# A nanobody interface on an archaeal TrmB-family protein

A leucine on one of the target's helices sat at the centre of this site, where the nanobody's CDR1 and CDR3 loops converged. The target was an archaeal protein containing the N-terminal domain of the transcription regulator TrmB. All structures and effects described here were computed, and none was measured experimentally.

Target sequence: MRKGGAFCETYGKSIRNTVLEYLLENQALDFAVGDMAREVKISRPKAYEIIGELEKKGFVAKSRIIGKTQLYLLNKTNPRAKLLMKSFKECLRLVAEEHLDNHAHSAVQSSRAGLAYAKSI

Starting nanobody: QVQLQESGGGLVQAGGSLRLSCAASGFISNNLLQGWYRQAPGKEREFVAWIDNDGDPDYADSVKGRFTISRDNAKNTVYLQMNSLKPEDTAVYYCARLDYVRYIVTVYWGQGTQVTVSS

Numbering is sequential along each chain and follows no antibody scheme. In the starting model, the central leucine, target L92, was surrounded by binder L32, L33, L98 and V105. CDR2 residues D52 and D54 formed salt bridges with target K89 and K76, respectively, while the nanobody framework lay against target R93, E97 and L100.

## CDR1 and CDR3 around target L92

Y100H+I104A, both in CDR3, left predicted binding unchanged from the start. Histidine stayed against target E25, as tyrosine had, and added a hydrogen bond to it. Binder I104 had only grazed target A116, and alanine made no lasting contact. The binder shifted, the new bond brought no net benefit, and the starting design remained the current lead.

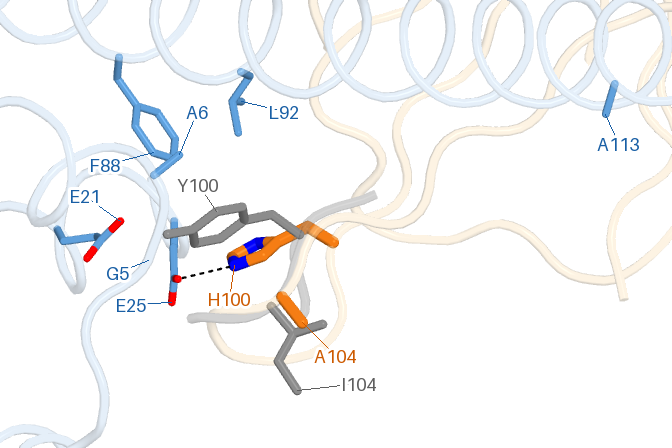
Y100H+I104A near target E21, E25, F88 and L92, with old side chains in gray, new ones in orange and target residues in blue. Only one of the repeated predictions is pictured each time, with dashes for its possible hydrogen bonds; only those that persist from model to model count as bonds in the text.

N31F+L98I improved predicted binding and became the current lead. In CDR1, N31 had lacked a steady partner, whereas phenylalanine reached target Q27 and F88. In CDR3, isoleucine kept the contact with target L92 and extended to A96. As the binder resettled, its W50 met target K89 and its L32 left target L92. Both substitutions plausibly covered more nonpolar surface, though this variant could not separate their contributions.

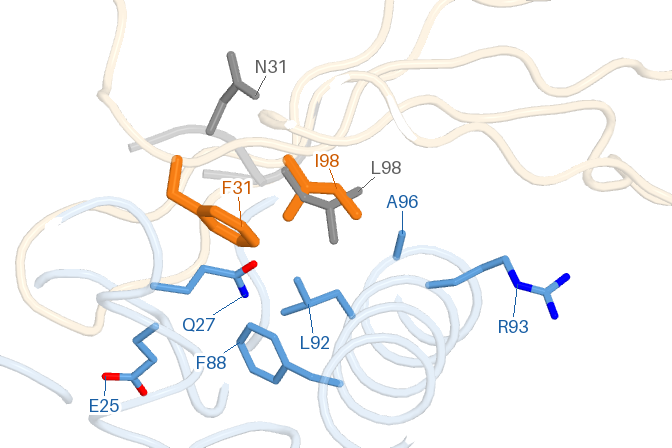
N31F+L98I with target Q27, F88, L92 and A96.

With L33F in CDR1, predicted binding was reduced. Leucine had rested against target K89 and L92, but the phenylalanine variant could not be placed reliably. The ring may have been too bulky to fit beside the helix, although there were no dependable contacts to confirm this. L33 was kept.

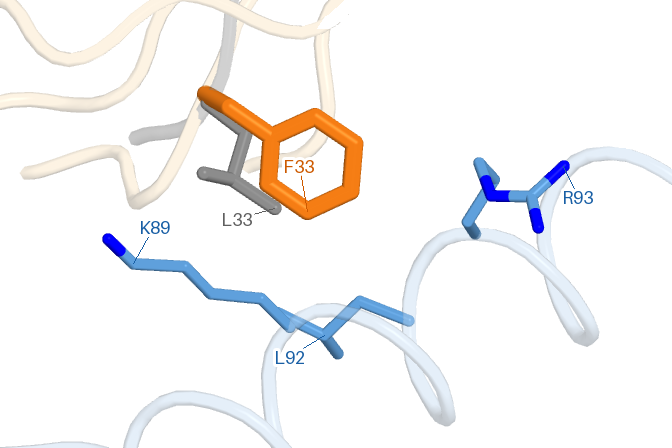
L33F beside target K89, L92 and R93.

## The CDR2 edge and the CDR3 flank

The CDR2 substitution D58E made no appreciable difference to predicted binding and was not carried forward. Aspartate had sat near the similarly charged target E90, and glutamate did too, despite some movement of the binder. Lengthening the side chain presumably left any repulsion in place.

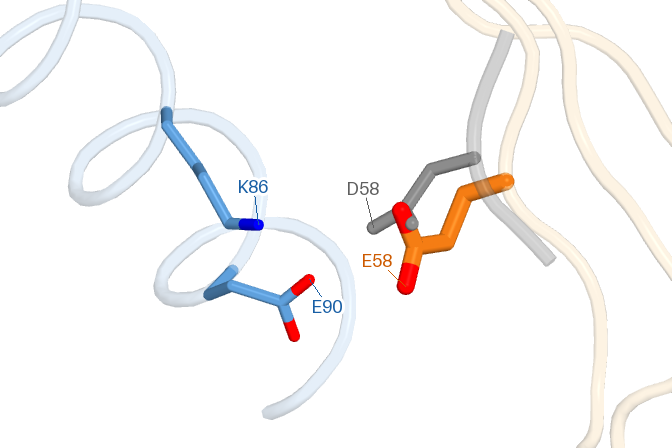
D58E with target K86 and E90.

T106I in CDR3 also left predicted binding unchanged. Neither threonine nor isoleucine held a steady contact with the target, so the added hydrophobic surface apparently had nothing to cover. The binder moved and its W50 lost touch with target K89, at no evident cost. The current lead stood.

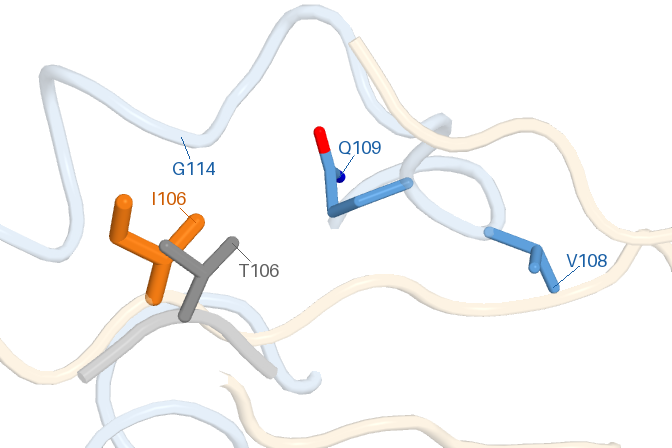
T106I with target V108, Q109 and G114.

Next door, V105A improved predicted binding and joined the current lead. Valine had only brushed target L92, and alanine made similarly faint contact with target V95. The larger changes lay elsewhere in CDR3: binder Y100 gained a hydrogen bond to the backbone of target A6, and binder Y103 came against target T18. The smaller side chain may have let the loop settle so that its aromatic residues fitted better.

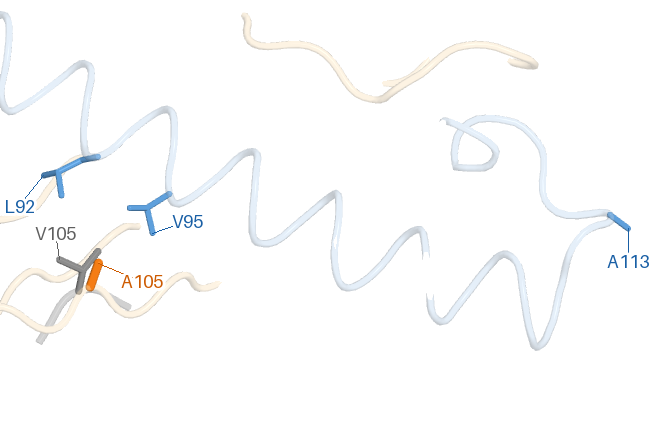
V105A near target L92, V95 and A113.

## The loops around target E25

W50N+Y100W, in CDR2 and CDR3, greatly reduced predicted binding and was dropped. Binder W50 had lain against target R93, whereas asparagine scarcely reached that residue or K89. Binder Y100 had hydrogen-bonded to target E21 and the A6 backbone while nestling among E21, E25, F88 and L92. Tryptophan traded those bonds for one to target E25 and touched G5, E25 and L92.

In the altered arrangement, binder F31 left target Q27 and F88, and binder R102 lost its backbone hydrogen bond to target E25. New polar contacts from binder D56 and D58 to target K89 did not compensate. Either substitution, or both, could have caused the loss.

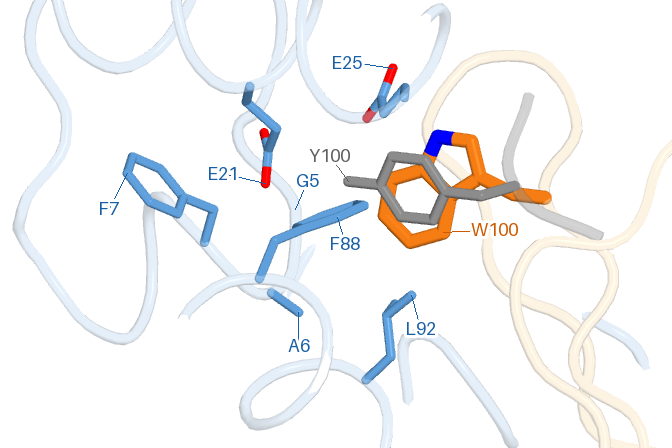
Y100W among target G5, A6, E21, E25, F88 and L92.

For N30R in CDR1, predicted binding was unchanged. Arginine preserved the hydrogen bond to target N26 but gave up asparagine's contact with target E25. Binder D56 and D58 gained salt bridges to target K89, while binder Y37 and Y103 slipped away from target L100 and T18, respectively. These changes may have offset one another, and N30 stayed.

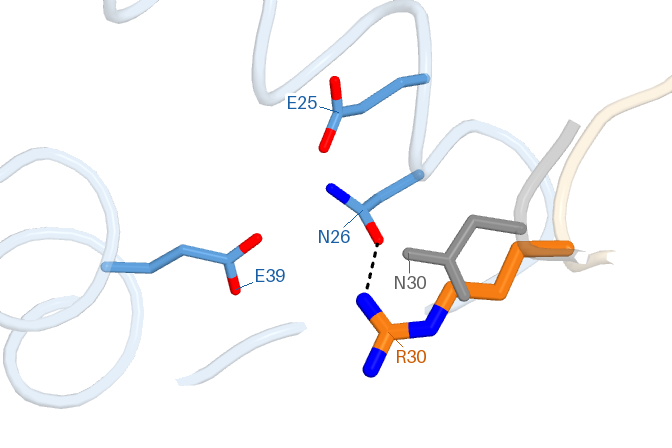
N30R with target E25, N26 and E39.

D54W+Y103T produced no clear change in predicted binding, so neither was adopted. In CDR2, tryptophan exchanged the salt bridge to target K76 for contact with target Q27 and A28. In CDR3, Y103 had spanned target R2, G4, T18, E21 and Y22. Threonine touched target R2, G4 and G5 and made a backbone hydrogen bond to E25, but lost the ring's contacts along that helix. A gain at one position could have hidden a loss at the other.

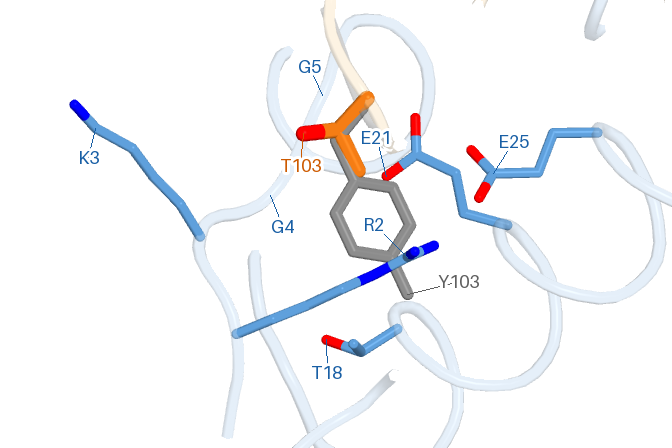
Y103T near target R2, G4, G5, T18, E21 and E25.

Y100N reduced predicted binding, and the current lead kept its CDR3 tyrosine. Asparagine retained the hydrogen bonds to target A6 and E21, added one to E25, and still touched F88 and L92. However, the ring's close fit against target E21 and E25 was gone, and binder F31 withdrew from target Q27 and F88. Hydrogen bonding alone seemingly could not replace the shape of tyrosine. Histidine had been tolerated here, but in a paired variant of the starting design, where Y100 was less engaged.

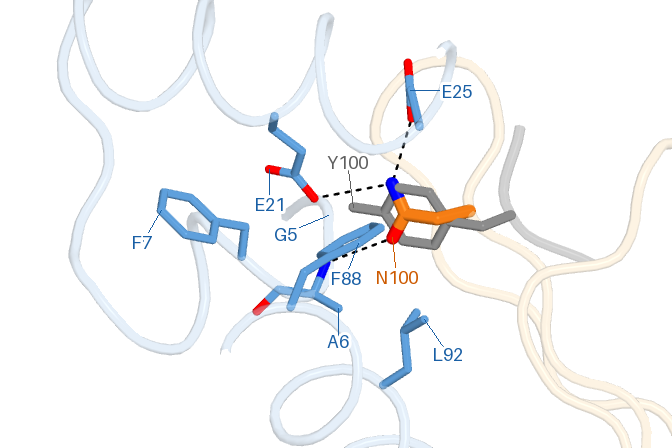
Y100N among target A6, E21, E25, F88 and L92.

## The central helix, the Q27 loop and the target's N-terminus

I98Y in CDR3 sharply reduced predicted binding and was set aside. Tyrosine touched the same target residues as isoleucine, L92 and A96, but the binder sat differently. Its F31 lost target Q27 and F88, and its Y100 lost the hydrogen bond to target A6. A likely reading is that the larger side chain displaced neighbouring loops, so the cost appeared away from the substitution itself.

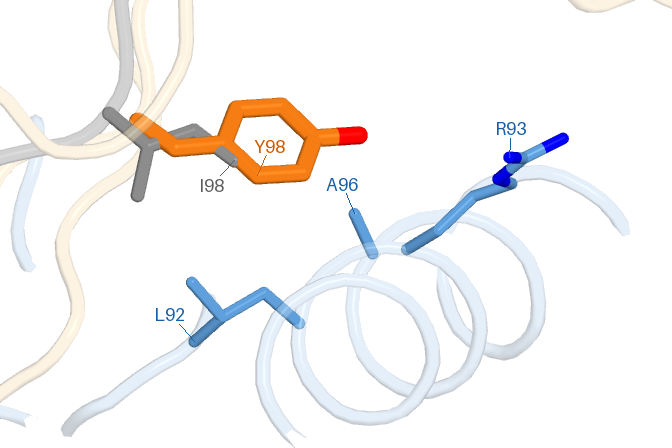
I98Y beside target L92, R93 and A96.

With F31N+D54Y, predicted binding was reduced and the current lead stood. Restoring asparagine in CDR1 removed the ring's contacts with target Q27, F88, K89 and L92. In CDR2, tyrosine gave up the salt bridge to target K76, lay against target Q27 and A28, and hydrogen-bonded to the A28 backbone. Binder Y103 also left target T18 and E21, gaining contact with K3 and a backbone hydrogen bond to E25. Losing F31 was a plausible cause, but the pairing left that unresolved.

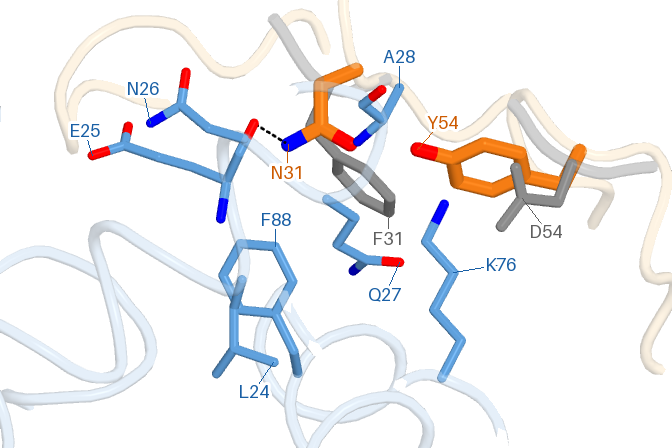
F31N+D54Y with target Q27, A28, K76 and F88.

Y103F in CDR3 greatly improved predicted binding and became the current lead. Phenylalanine kept tyrosine's contacts with target R2, G4, T18, E21 and Y22, and added G5 and a backbone hydrogen bond to E25. Elsewhere, binder N30 hydrogen-bonded to target E25, binder D58 formed a salt bridge with target K89, and binder Y100 closed against target A6.

Removing the hydroxyl may have avoided the cost of burying a polar group while preserving the ring's reach, which threonine had lacked. The backbone bond and salt bridge had also appeared with D54W+Y103T, so they were unlikely to be the whole explanation.

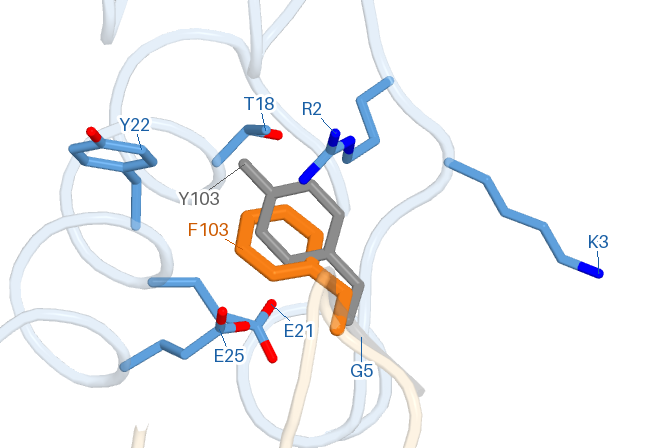
Y103F among target R2, G5, T18, E21, Y22 and E25.

## CDR1 and the base of CDR3

F31Q reduced predicted binding and was not retained. The CDR1 phenylalanine had bridged target E25 and Q27 on one side and F88, K89 and L92 on the other, whereas glutamine found no stable partner. Binder L32 moved onto target F88 and L92, but binder N30 lost target E25 and binder D58 lost target K89. This single substitution supported the inference that the ring at position 31 mattered in its own right.

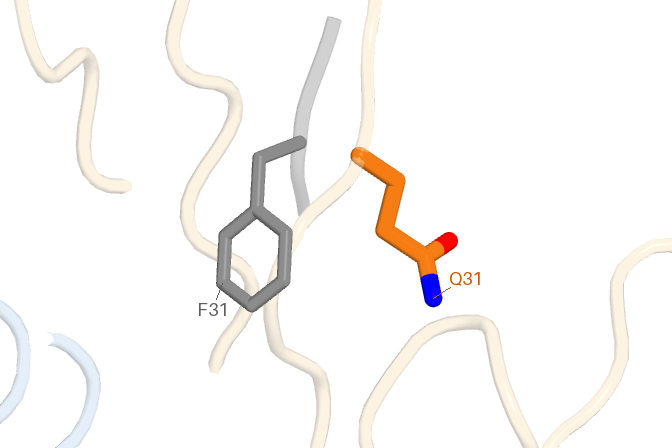
F31Q, with the old binder overlaid on the new pose and no target residue near enough to draw.

F31E likewise reduced predicted binding, and F31 stayed. Glutamate held none of the ring's contacts, and binder L32 again moved onto target F88 and L92. Binder N30 exchanged its former contacts with target E25 for a bond to that residue's backbone, and binder D58 lost its salt bridge. Since neutral glutamine had also fared worse, the missing nonpolar ring was a likelier explanation than charge alone.

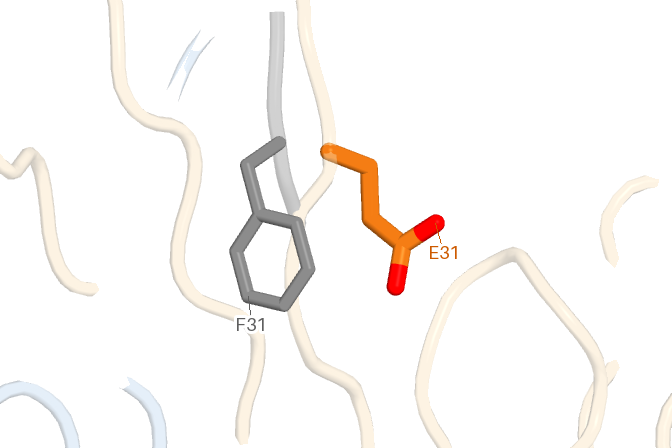
F31E, with the old binder superimposed on the new pose and no target residue within drawing range.

Y108V, at the base of CDR3, left predicted binding unchanged. Neither side chain engaged the target steadily, which probably explains why this ring could be removed without consequence. The current lead retained Y108.

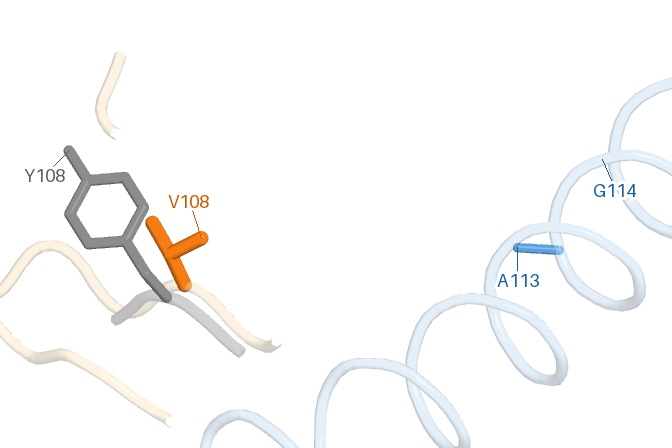
Binder Y108V with target A113 and G114.

## The interface as a whole

The best design carried N31F+L98I+Y103F+V105A. Its predicted binding was greatly improved over the start, and its interface was modelled with confidence.

Final nanobody: QVQLQESGGGLVQAGGSLRLSCAASGFISNFLLQGWYRQAPGKEREFVAWIDNDGDPDYADSVKGRFTISRDNAKNTVYLQMNSLKPEDTAVYYCARIDYVRFIATVYWGQGTQVTVSS

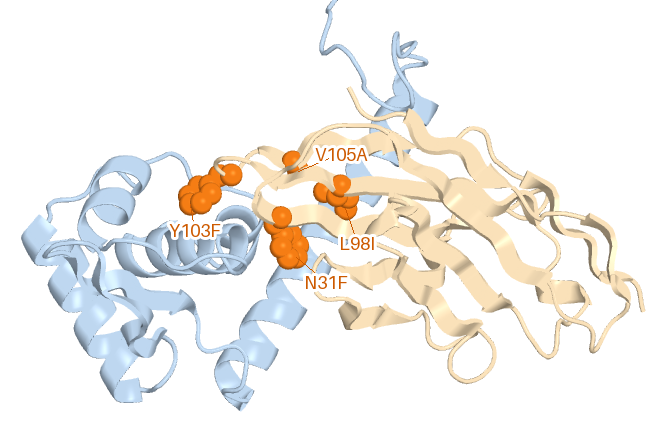
The whole final complex, with the target in pale blue, the binder in pale orange and side chains that differ from the start as orange spheres.

The predictions favored aromatic side chains at binder positions 31, 100 and 103. Phenylalanine at 31 joined target Q27 to the F88 and L92 patch, tyrosine at 100 combined ring contacts with hydrogen bonds to target A6 and E21, and phenylalanine at 103 fitted between the target's N-terminal loop and the helix bearing T18 and Y22. Near target L92, the models preferred aliphatic residues, binder L33 and I98, with a small alanine at 105.

Binder Y37, R45, F47, W50, V107 and W109 covered the helix out to target L100, and binder D52, D54 and D58 paired with target K89 and K76, though most of these positions were never varied alone. The predictions argued against bulky rings at binder positions 33 and 98, polar residues at 31, asparagine at 100 and the W50N+Y100W pair. Overall, they favored keeping the rings seated over adding hydrogen bonds or salt bridges at their expense.